Designing a minibinder against a Brevibacterium dehydrogenase

The target was a dehydrogenase from Brevibacterium, or possibly one domain of it. Its site was a largely helical surface on which nonpolar side chains lay among histidines and charged residues. All effects on binding described here, like the structures behind them, were computed rather than measured in a laboratory.

Target sequence: MGFAKFFQGLRKKEPQPDDLYGTGVWRQHRDRFNRAVDRFFVTTSRLHEEAHAGAKTNDPHVAAAEQLAALTHTLNQVAQQVDDCARTLHAHAPVNEQTIPAQVRTQVGTLPELMSRAATKVAEAAQAAAMVRAQVRTTSGGVAENSATVPGQVAGVSAAQRYVGDAARLVEECHAIAARIASSDTSK

Starting binder, 67 residues long: DDDDVERQLAFLFRLIPYAAYRKRAGDGEAADEILSHIIDYFTRVASSSSPSDAARSVARALRLLLR

Predicted structure:
């Protein structure tokens, strides 16, 4: 047994996204969703650090940052559901190209559009978090006059919470469709 | 203050399971980027605290995470 065979065995044991999700439309939706989640996490983490760096007792910047940080737990769970969905679709209705064949389209119905809308909702949540972050940075650089609440931060937090909730509901719908496809396949 | 550091560490500890999940899910490069971000933030928090204050803050943050 040579060194080349040993190294090939080690590489083959690592999970490969192409094997898990394919190389086509399911993989693209999955990757797009995960990129949006990653942007939300990084933006929220930077906001969280910046808000705490200037924190005072009962600081509304810290409150906004903590509310957005709580959404990271929800998005972690939703991202795992998206991966499960993409894996299920690749196993039972594979598409290794950008266009969905008519036969597969009949099976999946609106699922690709639901995945796309879910990713858009997470991207909108990340944009809302970035707006809150910009307000924290602007206020920290200027005079914050006698306000216990910054109205733009409240709106941004509320929008992010709504967008994450929308994404979770859309992904639950995707999961239900994928489950039906998997059940039909195994029942035969 | 101590409460701020505790909340910062609790948040960072919640991100670690996500990075670990991304590695298991086949996204090792994305996982490493997230982990690098966590390490950078943690390093800045630790640099702003005394070693004994940092140790107490870690213990309290773990309690919040497990709550």
């Amino acid at each position: 047994m040579g060194f080349a065979k040993f190294f090939q065995g080690l590489r083959k044991k690592e999970p490969q996204p192409d094997d898990l999700y394919g190389t086509g439309v399911w993989r693209q939706h999955r990757d797009r969703f995960n990129r949006a989640v990653d942007r939300f996490f990084v933006t929220t983490s930077r906001l969280h650090e910046e808000a705490h760096a200037g924190a005072k007792t009962n600081d509304p910047h810290v409150a906004a940052a903590e509310q957005l940080a709580a959404l990271t737990h929800t998005l972690n769970q939703v991202a795992q559901q998206v991966d499960d969905c993409a894996r299920t679709l690749h196993a039972h209705a594979p598409v290794n190209e950008q266009t969905i064949p008519a036969q597969v389209r009949t099976q999946v119905g609106t699922l690709p559009e639901l995945m796309s809308r879910a990713a858009t909702k997470v991207a909108e949540a990340a944009q809302a978090a970035a707006m809150v972050r910009a307000q924290v940075r602007t206020t920290s650089g200027g005079v914050a006059e006698n306000s216990a609440t910054v109205p733009g931060q409240v709106a941004g937090v509320s929008a992010a919470q709504r967008y994450v909730g929308d994404a979770a509901r859309l992904v639950e719908e995707c999961h239900a469709i994928a489950a039906r496809i998997a059940s039909s396949d195994t029942s035969k | 203050d101590d409460d701020d550091v505790e909340r910062q560490l609790a948040f960072l500890f919640r991100l670690i399971p996500y990075a670990a999940y991304r590695k298991r899910a086949g996204d090792g490069e994305a996982a490493d980027e997230i982990l690098s971000h966590i390490i950078d933030y943690f390093t800045r928090v630790a640099s702003s605290s005394s070693p004994s204050d940092a140790a107490r803050s870690v213990a309290r943050a773990l309690r919040l995470l497990l709550r």

The binder's first helix ran along the site, with Phe11, Leu15 and Tyr18 in the middle of the interface. The following loop contributed Asp27, and the second helix added His37, Tyr41 and Arg44. Each mutant was made from, and compared with, the best design so far, called the incumbent. Every replacement was in the binder.

The first mutant, p.Tyr21Arg in the first helix, was predicted to boost binding. Tyrosine had rested against the target's Gln80 and Asp83, hydrogen bonding to the latter. Arginine kept Gln80, added the target's Ala79 and formed a salt bridge with Asp83. A positive charge probably suited that carboxylate better than a neutral hydroxyl did. This mutant became the incumbent.

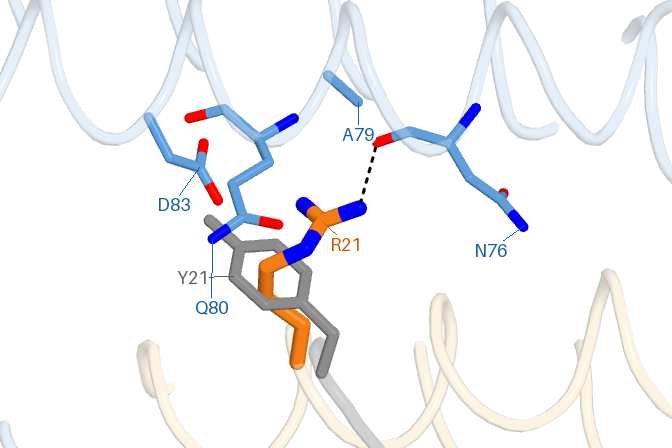
The p.Tyr21Arg replacement, with the old side chain in gray, the new one in orange and target residues Asn76, Ala79, Gln80 and Asp83 in blue. Here and below, any dashes link polar atoms that lie close in one sampled model; only those that persist from model to model count as bonds in the text.

One turn earlier, p.Tyr18Trp was predicted to be strongly deleterious. Like tyrosine, tryptophan touched the target's Val37 and Phe41 and hydrogen bonded to Asp38, but it no longer met Asn76. The binder shifted, gaining contacts near the target's N-terminus while its Arg21 left target Ala79 and Gln80 and its Asp27 lost a salt bridge to target Arg30. The larger ring may not have fitted the original arrangement.

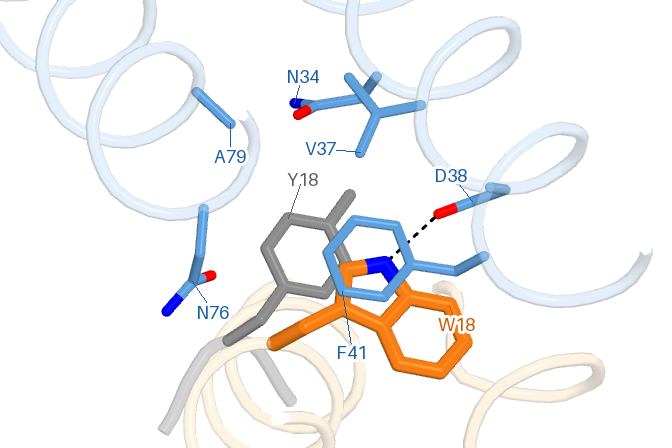
The p.Tyr18Trp replacement beside target residues Val37, Asp38, Phe41 and Asn76.

Together, p.Asp4Thr, p.Phe11Ser and p.Arg22Leu were predicted to diminish binding greatly. In the incumbent's first helix, Asp4 had hydrogen bonded to target His52, Phe11 had nestled among target Thr44, Ser45, His48 and Ala69, and Arg22 had paired with target Asp38. The mutant could not be placed reliably on the target. Losing an aromatic ring or a salt bridge could each have been costly, but the blame could not be divided.

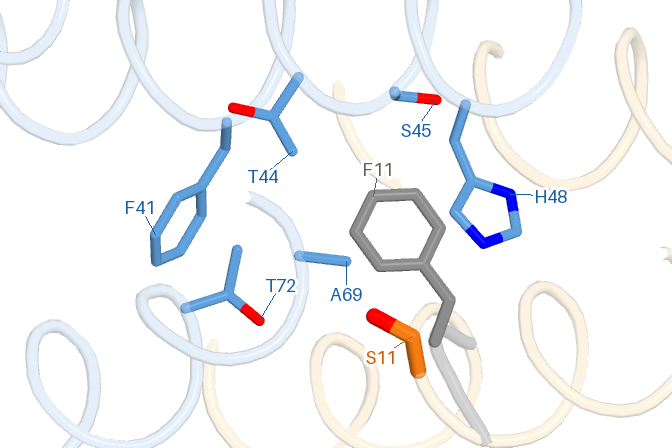
The p.Phe11Ser replacement, laid onto the earlier design's pose, with target residues Thr44, Ser45, His48 and Ala69.

Near the start of the first helix, p.Arg7Gln was predicted to be deleterious. Arginine had lain against the target's His52 and Glu66, whereas glutamine met only Glu66. The shorter, polar side chain apparently covered this patch less well.

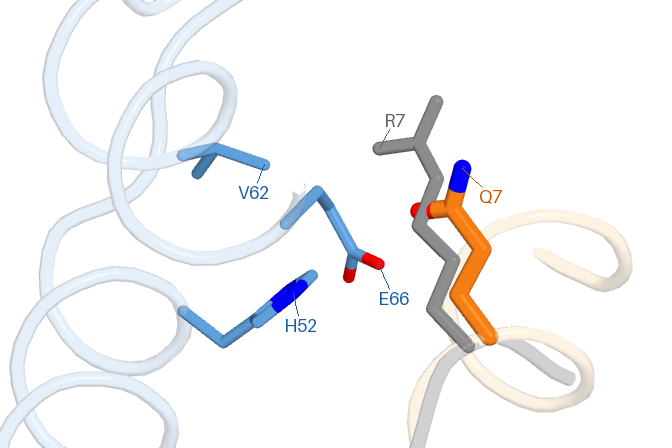
The p.Arg7Gln replacement near target residues His52, Val62 and Glu66.

The mutant p.Arg21Leu was predicted to diminish binding sharply. Leucine still touched the target's Gln80, but the contact with Ala79 and the salt bridge with Asp83 were gone. Arginine, tyrosine and leucine thus suggested an order of preference opposite Asp83: a complementary charge, then a neutral hydrogen bond donor, then a plain hydrocarbon.

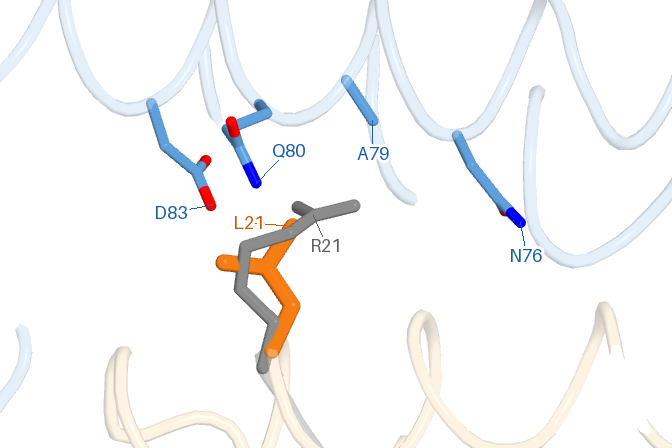
The p.Arg21Leu replacement with target residues Ala79, Gln80 and Asp83.

In the second helix, p.Tyr41Val was predicted to be deleterious. Tyrosine had leaned on the target's His48 and Glu49 and hydrogen bonded to His48. Valine retained only Glu49, and the binder's nearby Arg44 stopped packing against that glutamate. Short and without a hydroxyl, valine probably lacked both the reach and the chemistry to engage the histidine.

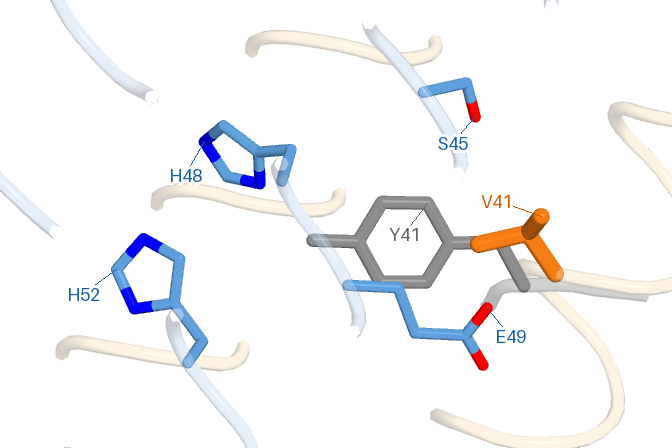
The p.Tyr41Val replacement beside target residues Ser45, His48 and Glu49.

A turn away, p.His37Leu was predicted to be beneficial. Histidine had touched the target's Val42 and hydrogen bonded to Ser45, while leucine packed against both. A hydrogen bond at an interface must compete with water, so giving one up for nonpolar contact may have been a good exchange. Leu37 joined Arg21 in the incumbent.

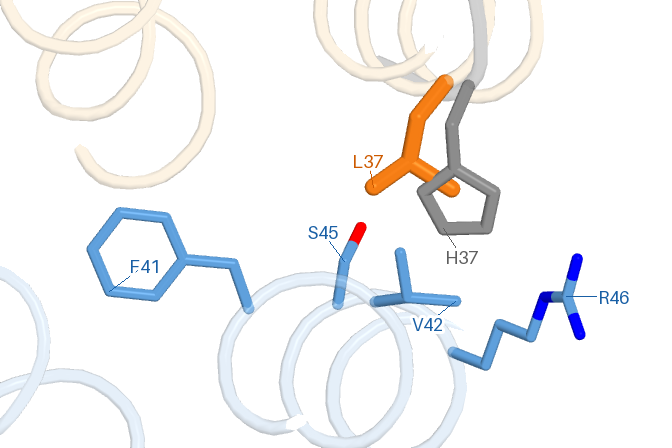
The p.His37Leu replacement with target residues Phe41, Val42, Ser45 and Arg46.

Also in the second helix, p.Ile34Met was predicted to be roughly neutral. Isoleucine had only grazed the target's Phe41 and Val42, and methionine settled more fully against Phe41. The cost of ordering a flexible side chain perhaps offset the added contact. The incumbent kept Ile34.

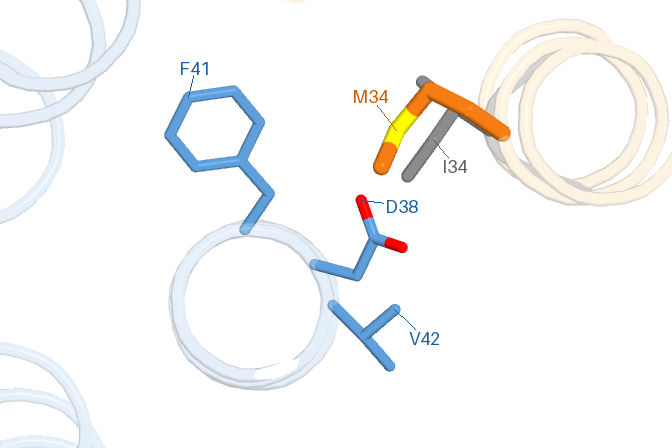
The p.Ile34Met replacement near target residues Asp38, Phe41 and Val42.

The combination of p.Arg14Gln, p.Tyr18Glu and p.Glu29Asp was predicted to diminish binding. In the first helix, Arg14 had made little contact, whereas Gln14 met target Thr72 and formed a backbone hydrogen bond with target Asn76. Glu18 kept target Phe41 but lost Val37 and Asn76, and it put a negative charge beside target Asp38, formerly a hydrogen bond partner. Position 29, in the second helix, had no lasting contact either way. Repulsion from Asp38 was a plausible cause, though it was not tested alone.

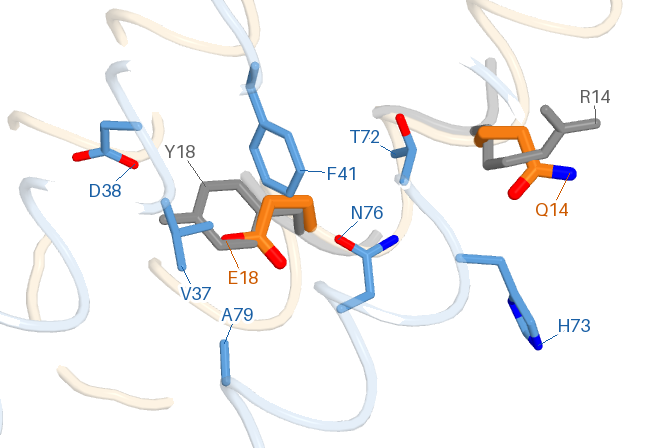
The p.Tyr18Glu and p.Arg14Gln replacements with target residues Asp38, Phe41, Thr72 and Asn76.

On its own, p.Arg14Tyr was predicted to be deleterious. Arginine had skimmed the target's Ala69, Thr72 and His73, and tyrosine lay against His73. Meanwhile, the binder's Arg21 lost a hydrogen bond that it made to target Asn76 in the incumbent, and it came near the like charge of target Arg30. These disturbances may have outweighed the new packing.

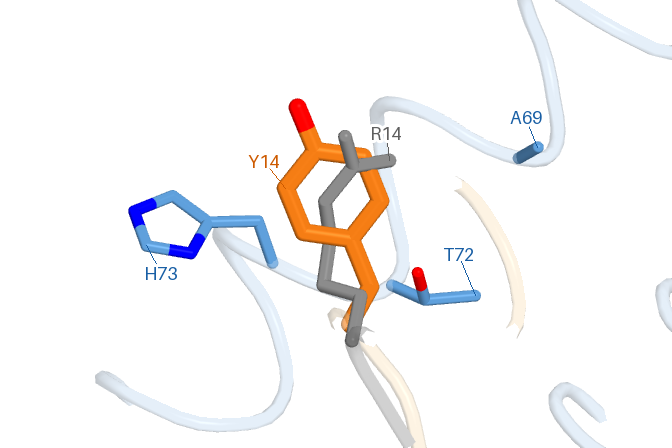
The p.Arg14Tyr replacement beside target residues Ala69, Thr72 and His73.

A mutant carrying p.Arg7Leu, p.Arg14Glu and p.Gly28Tyr was predicted to boost binding. Leu7 preserved contact with the target's His52 and Glu66, which glutamine had not managed. The binder's Glu14 hydrogen bonded to target His73, a natural partner for a carboxylate. At the start of the second helix, where glycine had made no persistent contact, Tyr28 reached a target loop, packing against and hydrogen bonding to the target's own Glu14 and bonding to the backbone of Pro15. Any of these could have contributed, and all three passed into the incumbent.

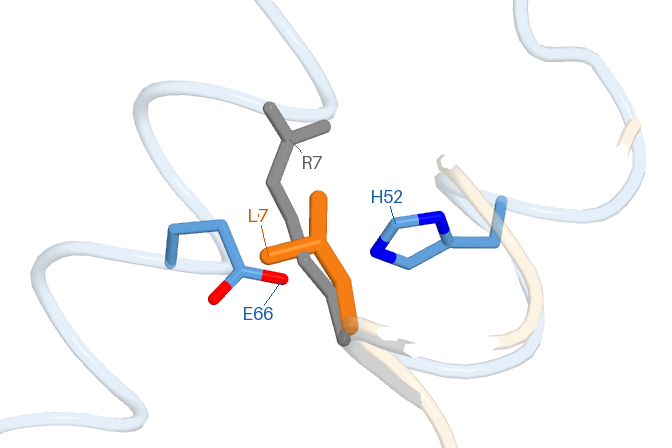
The p.Arg7Leu replacement with target residues His52 and Glu66.

Farther along the second helix, p.Ser47Ala was predicted to diminish binding. Neither side chain engaged the target consistently. Elsewhere, binder Glu14 gained packing against target His73, and binder Tyr28 lost its bond to the backbone of target Pro15. These distant changes offered no clear explanation.

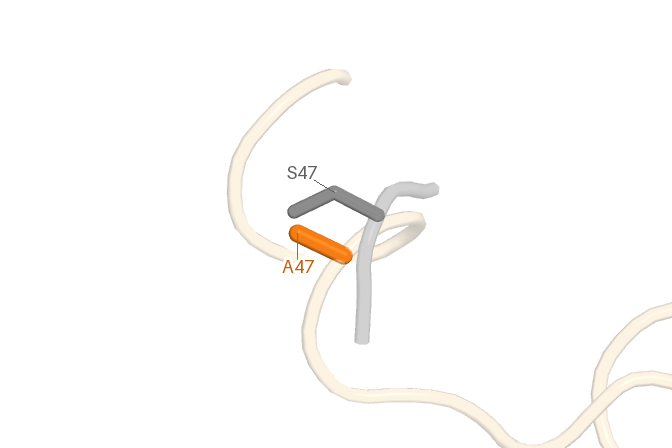
The p.Ser47Ala replacement, with no target residue near enough to be drawn.

In the loop between the helices, p.Asp27Trp was predicted to be severely deleterious. Aspartate had formed a salt bridge with the target's Arg30, despite lying near the negative Asp31. With tryptophan, no dependable model of the complex emerged. The lost charge, the added bulk or both may have been responsible.

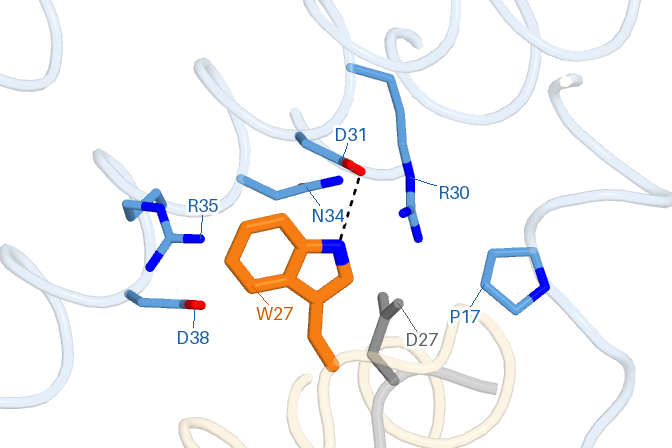
The p.Asp27Trp replacement near target residues Arg30, Asp31 and Asn34.

The replacements p.Phe11His, p.Glu14Asp and p.Tyr41Trp were jointly predicted to diminish binding greatly. His11 retained target Ala69 but gave up phenylalanine's contacts with Thr44, Ser45 and His48. Asp14 still hydrogen bonded to target His73 and also packed against it and Thr72. Trp41 touched target Ser45 and His48, without tyrosine's hydrogen bond or its contact with Glu49. The binder's Asp4 and Leu7 also left target His52. A smaller, more polar ring at position 11 was a likely contributor, although its share remained unknown.

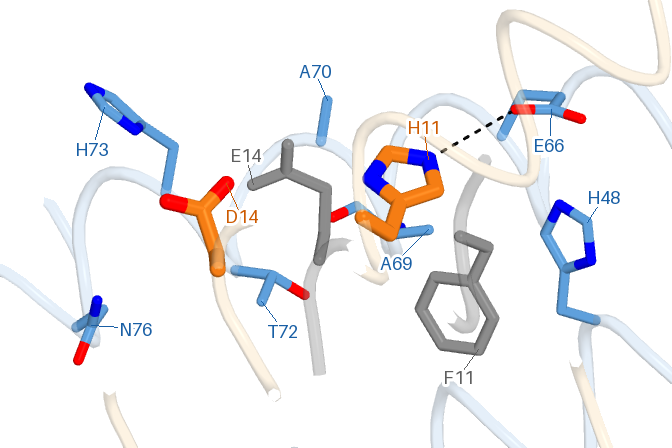
The p.Phe11His and p.Glu14Asp replacements with target residues His48, Ala69, Thr72 and His73.

Combining p.Arg22Met, p.Ala25Ser and p.Tyr28Gln was predicted to be highly deleterious. Arg22 had touched target Asn34 and formed a salt bridge with target Asp38, Ala25 had made only glancing contact, and Tyr28 had held the target loop at Glu14 and Pro15. The mutant's placement was too uncertain for new contacts to be read. Methionine could not have kept the salt bridge, but the other replacements might also have mattered.

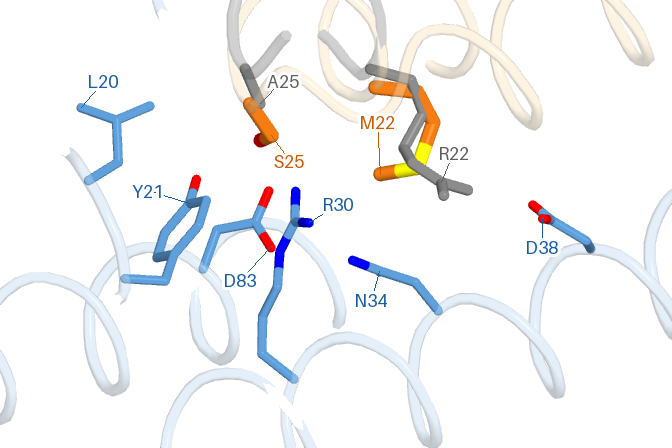
The p.Ala25Ser and p.Arg22Met replacements, laid onto the earlier design's pose, with target residues Leu20, Tyr21, Asn34 and Asp38.

At the end of the first helix, p.Ala25Thr was predicted to diminish binding. Where alanine had merely brushed the surface, threonine pressed against the target's Leu20 and Tyr21 and hydrogen bonded to Arg30. The binder's Tyr28, however, lost its bond to the backbone of target Pro15. The branched side chain may have crowded this corner or suited the helix less well than alanine.

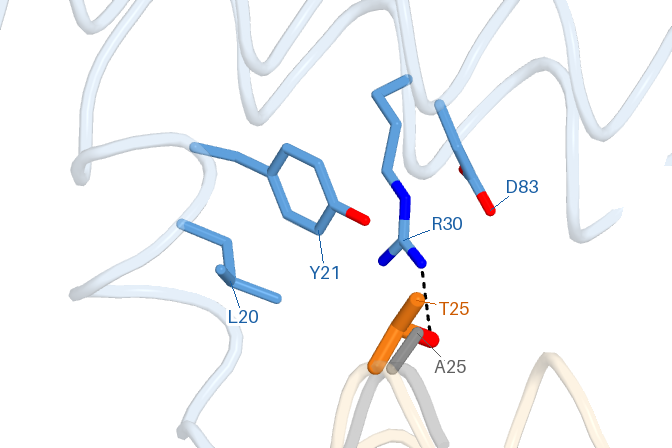
The p.Ala25Thr replacement among target residues Leu20, Tyr21, Arg30 and Asp83.

The mutant with p.Tyr18Trp, p.Arg21Asn and p.Ala30Leu was predicted to be deleterious. Trp18 kept the hydrogen bond to target Asp38 and packed against Asp38, Phe41 and Val42, leaving Val37 and Asn76. Asn21 scarcely reached target Asn76 and Gln80 and had no salt bridge with Asp83. In the second helix, Leu30 hardly touched target Asp38, just as alanine had done. The result agreed with the earlier single replacements at positions 18 and 21, without separating their effects here.

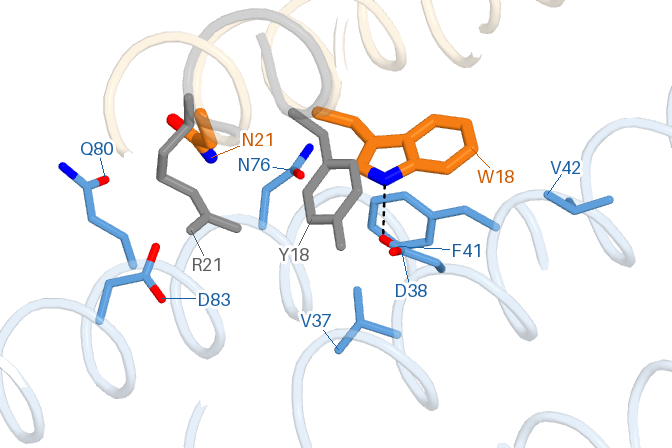
The p.Tyr18Trp and p.Arg21Asn replacements with target residues Asp38, Phe41, Val42, Asn76, Gln80 and Asp83.

The best design overall carried p.Arg7Leu, p.Arg14Glu, p.Tyr21Arg, p.Gly28Tyr and p.His37Leu. It was predicted to bind far better than the starting design, and its interface was modelled with confidence.

Final binder sequence: DDDDVELQLAFLFELIPYAARRKRAGDYEAADEILSLIIDYFTRVASSSSPSDAARSVARALRLLLR

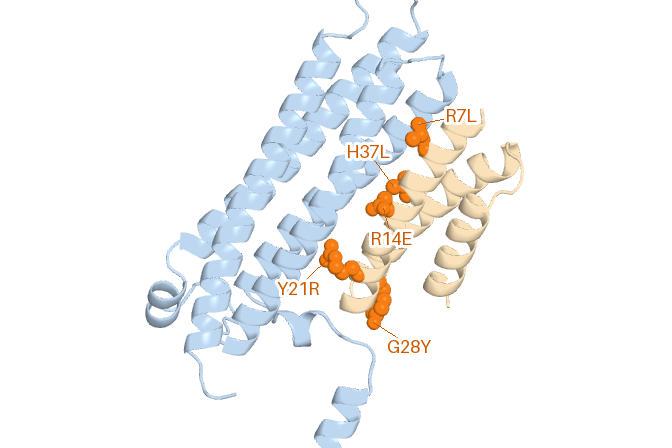
The whole final complex, with the target in pale blue, the binder in pale orange and the side chains that differ from the start as orange spheres.

For this target, the predictions favored a binder with a largely nonpolar center and matched charges beside it. In the center, binder Phe11 covered the patch around target His48 and Ala69, while Leu15, which was never varied, and Tyr18 shared target Phe41. Position 18 did best with tyrosine, which combined packing with a hydrogen bond to target Asp38. In the second helix, the predictions preferred leucine at 37 against target Val42 and Ser45, and tyrosine at 41 to reach target His48.

The best supported charge pairs were binder Arg21 with target Asp83 and binder Asp27 with target Arg30. Binder Arg22 and Arg44 paired with target Asp38 and Glu49, respectively, but neither was tested alone. Leucine at 7, glutamate at 14 and tyrosine at 28 were favored as a set, spanning target His52 and Glu66, bonding to His73 and reaching the target loop.

The predictions argued against tryptophan at binder positions 18 or 27, an uncharged residue at 21, glutamine at 7, tyrosine at 14, threonine at 25, valine at 41 and, for unclear reasons, alanine at 47. Added contact alone was a poor guide, and the favored designs extended the interface while leaving its aromatic packing and salt bridges in place.